The target is a DUF3293 domain-containing protein from an Opitutae bacterium: MNREYFKTIFLIPKIPEFWPVEFAIITANNPMDVKLPDQENDLRNQKLFDKIRDKVFLNIVGSSPDRSHQEHSFALTCSIQEAIQIGEEFEQRAVFYVREGMLKLIECSSSKSQEMGSFEDRLLLG

The starting binder is a nanobody, numbered sequentially along its chain: QVQLVESGGGLVQAGGSLRLSCAASGSISSFNILGWYRQAPGKQRELVAVIPRGGSTDYADSVEGRSTISSDNAKNTVYLQLSSLKPEDTAVYYCNALLIDRRTRTEAYDYWGQGTQVTVSS

Predicted complex (target, then binder):
């Protein structure tokens, strides 16, 4: 598992008053952590958007703490099983999942999960 | 401004153990993530162990089962216990802390210590 995920922070322009009880944070960017050009990542995320457009979601950015690496993502209301399936479809090594404010990282290939603490502790405006 | 100071490094024979300490100038209970990283000569800095606040500890595969990260809030100190040391564990070990001011949520502060050398001889 890529351990750099543990330093991920989340950027959002406006913090909603409340969050769904369960949701995933999923991107189609940089499949298997291979950096792609922005244009290619935008096309991949458009496909993800098309898959989820009828579901409940918000735009959110997964970022390194210094904001030098950012991945446009979706905070999508869904089950763990649905999150893993979408992550696998878009060739993601892992997805983030939040339940009752607690964040975990789920490796798509194994379904192994790792607790990451409070989601709110990683949330910044931007 | 938070300062992090590592200690406890040194020369050790393969199979040995070391306990690294990181003293913080501020309260460590306020940090969102505490961690240890290392950098061997000619290599990129890599994660060794991390404690996210409210979450479980995690370890790099190369040290899993041979390391324990912990913290003592009263002493404002983060520890890394390394055992069954191998020559490939030779590196400078860095303490790291991430702080987000949850009241404003405008800045992420990523603090690093200056490092402590660990050398494992065969």

The site spans the target's N-terminal region (Arg3, Phe6, Lys7), a loop carrying Pro65 and Arg67, and the C-terminal stretch from Gln114 to Leu125. The binder's framework and CDR2 meet the N-terminal region, CDR2 also follows the strand around Met116, CDR1 lies against Asp121 and Arg122, and CDR3 reaches from Lys7 to Leu125. All structures and effects on binding here are computed predictions, not laboratory measurements.

## Step 1: Asp110 to Arg

Asp110, in the binder's CDR3, forms a salt bridge with target Lys7 and packs against Pro65. Arginine appears highly detrimental to predicted binding. No reliable pose emerges, but the likely cause is that a positive charge now faces Lys7.

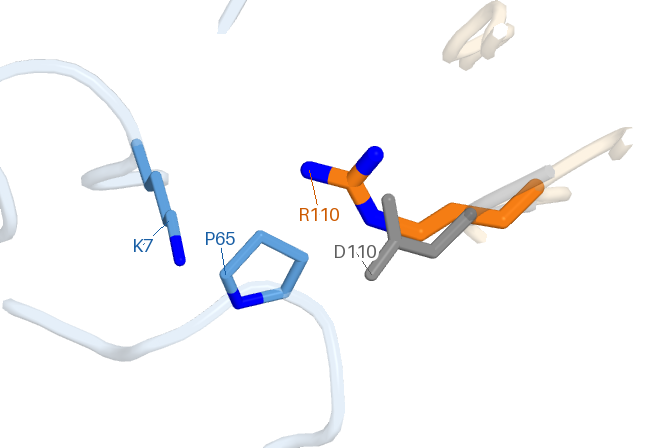
Asp110 to Arg beside target Lys7 and Pro65, with the old side chain gray, the new one orange and target residues blue. Each close-up shows one of several predicted models, with close polar atoms joined by dashes; a bond that most other predictions lack is treated as absent in the text.

## Step 2: Thr57 to Ala

Thr57, in CDR2, only grazes target Gln114. With alanine in place, the binder is predicted to bind about as before. Ala57 makes no consistent contact, suggesting that the threonine side chain contributes little. The parent, the best design so far, remains the starting nanobody.

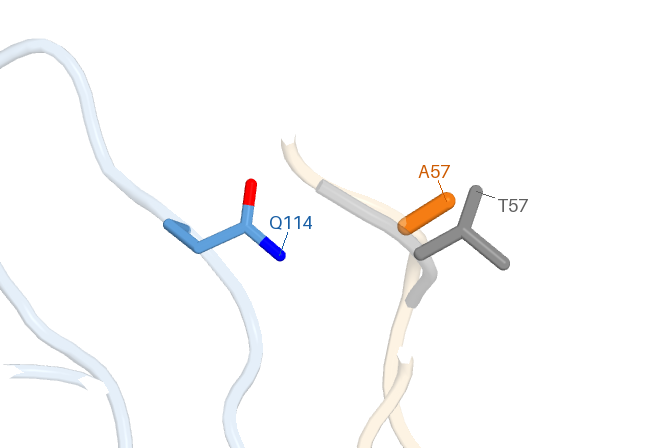
Thr57 to Ala beside target Gln114.

## Step 3: Asp58 to Trp

Asp58, in CDR2, touches target Arg3, Phe6 and Gln114 and forms a salt bridge with Arg3. Predicted binding with tryptophan improves, and this design becomes the parent.

Trp58 gives up Arg3 but still packs on Phe6 and Gln114, where a broad aromatic face probably serves better than a carboxylate. Binder Ser56 gains backbone hydrogen bonds to target Gln114 and Glu115, and binder Ile100 reaches target Ile9.

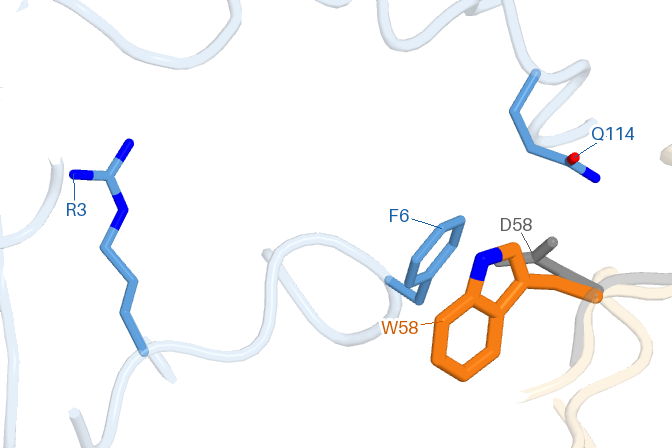
Asp58 to Trp among target Arg3, Phe6 and Gln114.

## Step 4: Arg53 to Ser and Gly55 to Ser

In CDR2, Arg53 forms a salt bridge with target Asp121, while Gly55 skims Glu115, Met116 and Gly117. The pair's computed effect on binding is unfavorable, so the parent stays.

Neither serine makes firm contact. The Arg53 bridge goes, along with Ser56's two backbone bonds and a bridge from binder Arg102 to target Glu120. Either edit could be responsible.

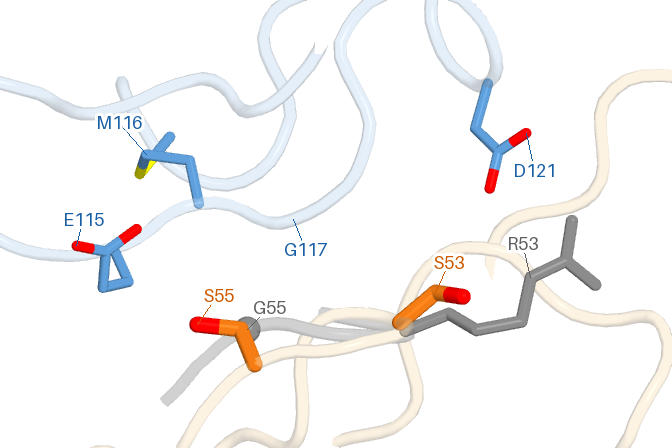
Arg53 to Ser and Gly55 to Ser near target Glu115, Met116, Gly117 and Asp121.

## Step 5: Pro52 to Arg

Pro52, in CDR2, rests on target Met116. Arginine appears strongly detrimental in the prediction and is dropped.

Arg52 only brushes the strand, Ser56 loses both backbone bonds, and binder Ile33 leaves target Arg122. A charged group probably suits this nonpolar spot poorly.

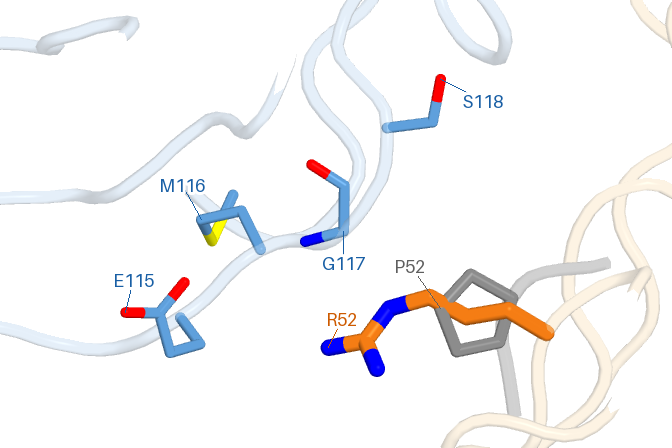
Pro52 to Arg near target Glu115 through Ser118, with the old binder laid onto the new pose.

## Step 6: Ile33 to Trp and Gly54 to Tyr

Ile33, in CDR1, packs against target Arg122, and Gly54, in CDR2, lightly touches Met102 and Gly117. With both aromatics, the binder is expected to bind far more loosely, and neither is kept.

The complex has no dependable pose. Crowding is plausible, but it cannot be assigned to either ring.

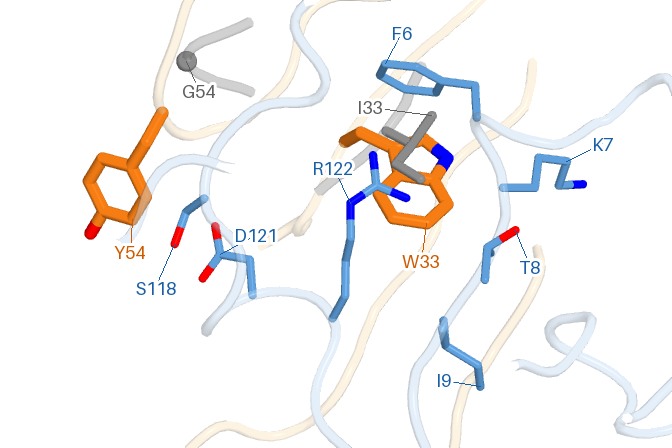
Ile33 to Trp and Gly54 to Tyr with target Phe6 through Ile9, Ser118, Asp121 and Arg122.

## Step 7: Arg53 to Ser

This edit alone replaces the arginine that pairs with target Asp121. Modelled binding worsens, and Arg53 stays.

Ser53 hardly reaches Gly117, Ser118 or Asp121, and binder Arg102 again loses its bridge to target Glu120. Serine probably lacks the length and charge to serve this acidic patch.

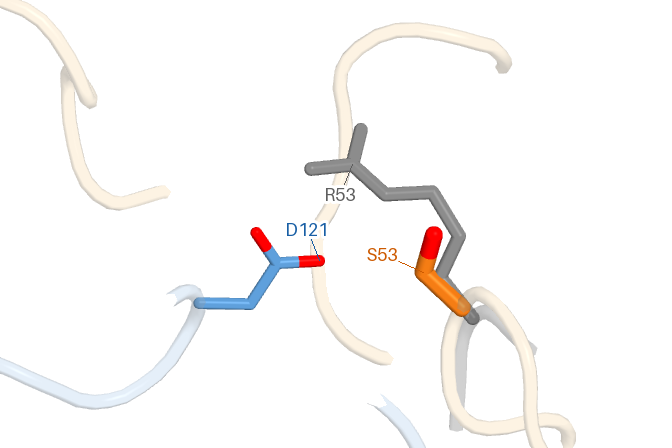
Arg53 to Ser beside target Asp121.

## Step 8: Gly55 to Ser

Gly55 lies lightly along target Glu115 to Gly117. The predicted effect of serine alone is unfavorable, so both edits from step 4 carry a cost separately.

Ser55 adds no firm contact, while Ser56's backbone bonds and Ile100's contact with target Ile9 disappear. The loop may need glycine's small size or backbone freedom to settle against the strand.

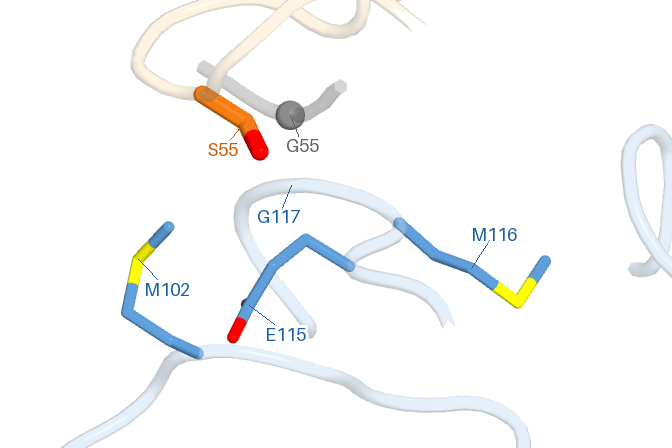
Gly55 to Ser near target Met102, Glu115, Met116 and Gly117.

## Step 9: Gly54 to Ile and Ala108 to Trp

Gly54 grazes target Met102 and Gly117, and Ala108, in CDR3, sits on Pro65. Together the edits appear severely detrimental to modelled binding and are set aside.

Ile54 packs on Met102 and Ser118. Trp108 spreads over Ile9, Leu11, Pro65, Arg67 and Leu124 and hydrogen-bonds to the Pro65 backbone. However, binder Pro52 slips from Met116 to Gly117 and Ser56 loses its backbone bonds. The added bulk may displace CDR2, though the edits' shares are unknown.

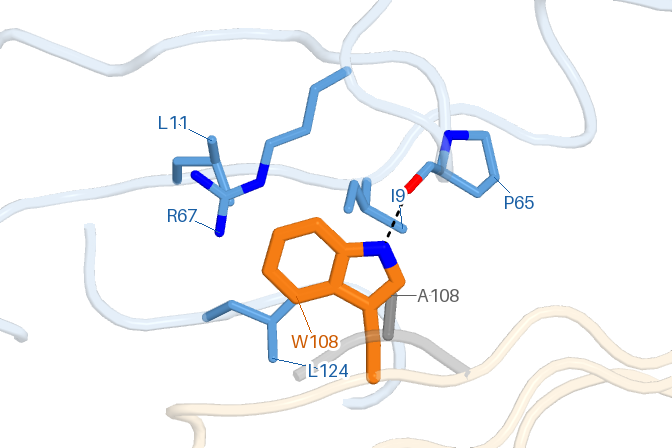
Ala108 to Trp among target Ile9, Leu11, Pro65, Arg67 and Leu124.

## Step 10: Pro52 to His

The parent's Pro52 packs against target Met116. With histidine there, the binder is predicted to bind more loosely, and the edit is not kept.

His52 touches Met116 and Gly117, but Ser56's backbone bonds and Ile100's contact with Ile9 are lost. A rigid, polar ring may fit this surface awkwardly.

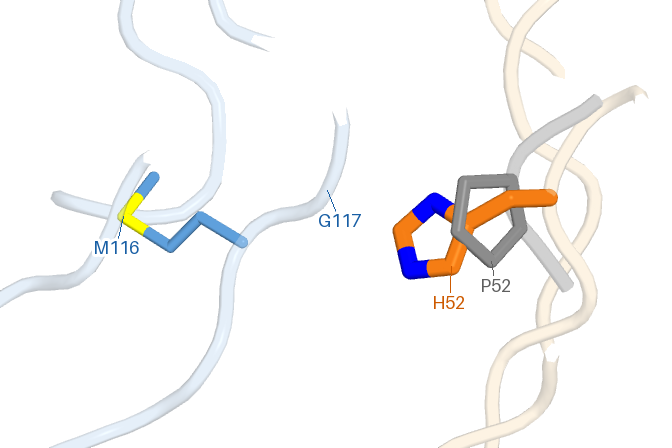
Pro52 to His beside target Met116 and Gly117, with the old binder laid onto the new pose.

## Step 11: Gly55 to Thr

Gly55 makes only glancing contact with the target strand. Computed binding with threonine worsens, leaving the parent unchanged.

Thr55 packs on Gly117, yet Ser56 again loses its backbone bonds to Gln114 and Glu115. As with serine, a side chain here seems to disturb the loop's seating.

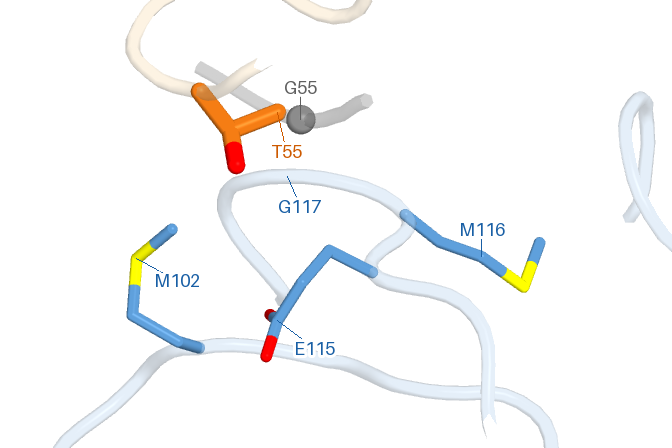
Gly55 to Thr near target Met102, Glu115, Met116 and Gly117.

## Step 12: Thr57 to Pro

In the current parent, Thr57 makes a backbone hydrogen bond to target Gln114. Proline's predicted effect on binding is favorable, and it joins Trp58 in the new parent.

Pro57 only brushes Gln114. Binder Leu98 gains contact with target Lys7 and Arg102 with Asp121, while CDR1 lets go of Asp121 and Arg122. These contacts do not clearly explain the gain. Proline may stiffen CDR2 in a useful shape, which alanine would not do.

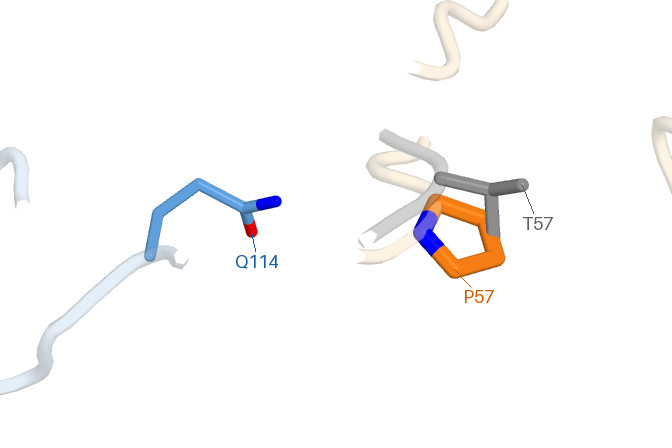
Thr57 to Pro beside target Gln114.

## Step 13: Ser56 to Ile

Ser56, in CDR2, now hydrogen-bonds to target Gln114 through both side chain and backbone, and pairs with the Glu115 backbone. Isoleucine appears very detrimental to predicted binding and is dropped.

Ile56 packs on Glu115 but keeps none of those bonds. Nonpolar contact seems a poor substitute for the small hydroxyl.

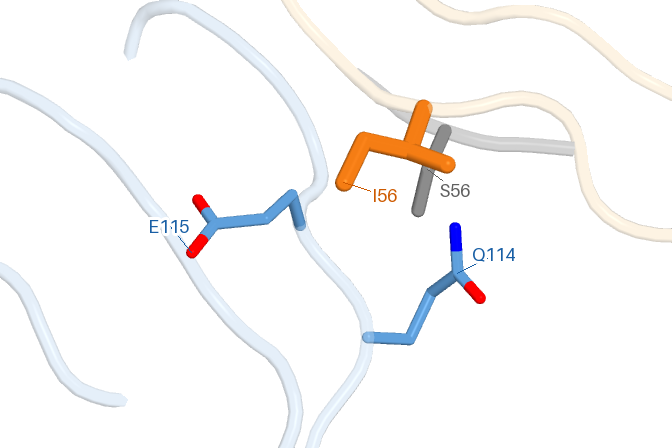
Ser56 to Ile beside target Gln114 and Glu115.

## Step 14: Ser56 to Tyr

The same serine, bonded to target Gln114 and Glu115, becomes an aromatic. With this edit, the binder is expected to bind much more loosely, so Ser56 stays.

Tyr56 retains the backbone bond to Gln114 and packs on Glu115, but loses the other bonds. Its hydroxyl probably sits too far out to replace serine's.

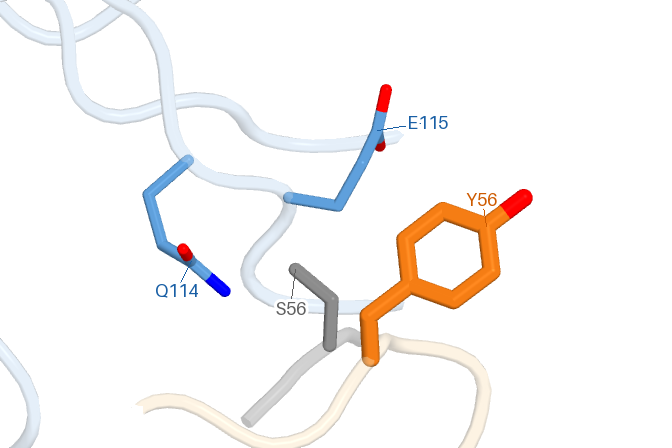
Ser56 to Tyr beside target Gln114 and Glu115.

## Step 15: Ile33 to Ala and Pro52 to Met

In this parent, Ile33 packs against target Lys7 and Pro52 against Met116. Predicted binding with the pair improves, and both edits carry forward.

Ala33 makes no lasting contact, while Met52 spans Phe6, Gln114 and Met116. Binder Tyr37 and Asp110 gain packing on Lys7, although Ser56 loses its bond to Glu115. Flexible, nonpolar methionine plausibly fits where arginine and histidine do not, and alanine may make room, but neither edit is tested alone.

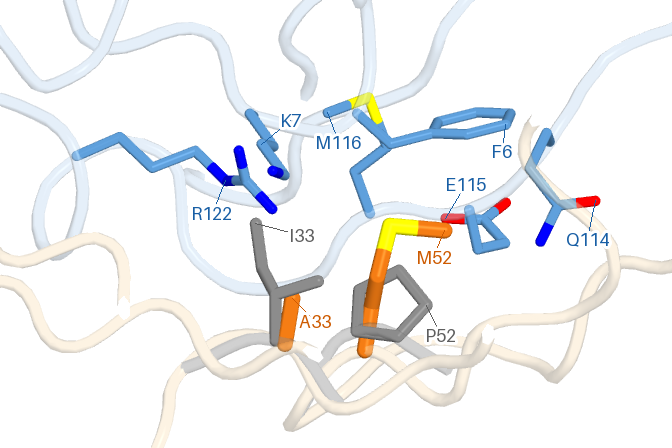
Pro52 to Met and Ile33 to Ala with target Phe6, Lys7, Gln114, Glu115, Met116 and Arg122.

## Step 16: Gly55 to Tyr

Gly55 still skims target Glu115 to Gly117. Tyrosine's modelled effect on binding is unfavorable, and the parent stands.

Tyr55 packs on Met102, Glu115 and Gly117. However, binder Met52 leaves target Gln114, Tyr37 loses Glu4 and Lys7, and Asp110 approaches the like-charged Glu4. The ring probably shifts the binder's seating.

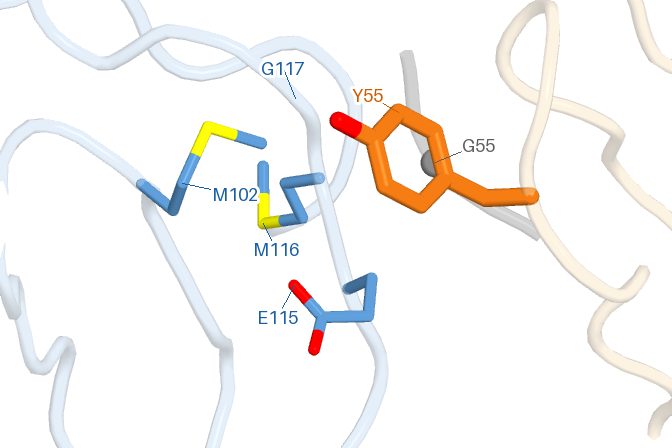
Gly55 to Tyr near target Met102, Glu115, Met116 and Gly117.

## The resulting design

The best design comes from step 15 and carries Ile33 to Ala, Pro52 to Met, Thr57 to Pro and Asp58 to Trp. It is predicted to bind far better than the start, with a confidently modelled interface.

Its sequence is: QVQLVESGGGLVQAGGSLRLSCAASGSISSFNALGWYRQAPGKQRELVAVIMRGGSPWYADSVEGRSTISSDNAKNTVYLQLSSLKPEDTAVYYCNALLIDRRTRTEAYDYWGQGTQVTVSS

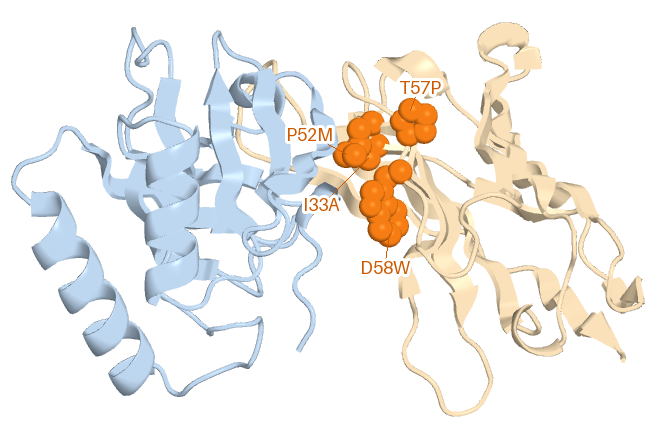
The final complex, with the target pale blue, the binder pale orange and side chains that differ from the start as orange spheres.

## What this target wants

The predictions favor nonpolar cover over target Phe6, Gln114 and Met116, supplied by binder Trp58 and Met52, the latter alongside a small Ala33. They favor glycine at binder position 55, a small hydrogen-bonding serine at 56 and proline at 57.

Charges are best kept complementary, with binder Asp110 facing target Lys7 and arginines near target Glu120 and Asp121. Arg53 is preferred to serine, although Arg102 supplies the final model's salt bridge there. Binder Ile100 packs on target Ile9 and Leu124, Arg105 bonds to the C-terminal backbone, and Tyr37, Asn96 and Leu98 surround Lys7, but these positions are untested by edits.

The predictions disfavor a positive charge at binder position 110, arginine or histidine at 52, any tested side chain at 55, and bulk at 56. Large residues at 33, 54 and 108 are suspect, though tried only in pairs. Extra contacts tend not to pay when they unseat CDR2 from the target strand.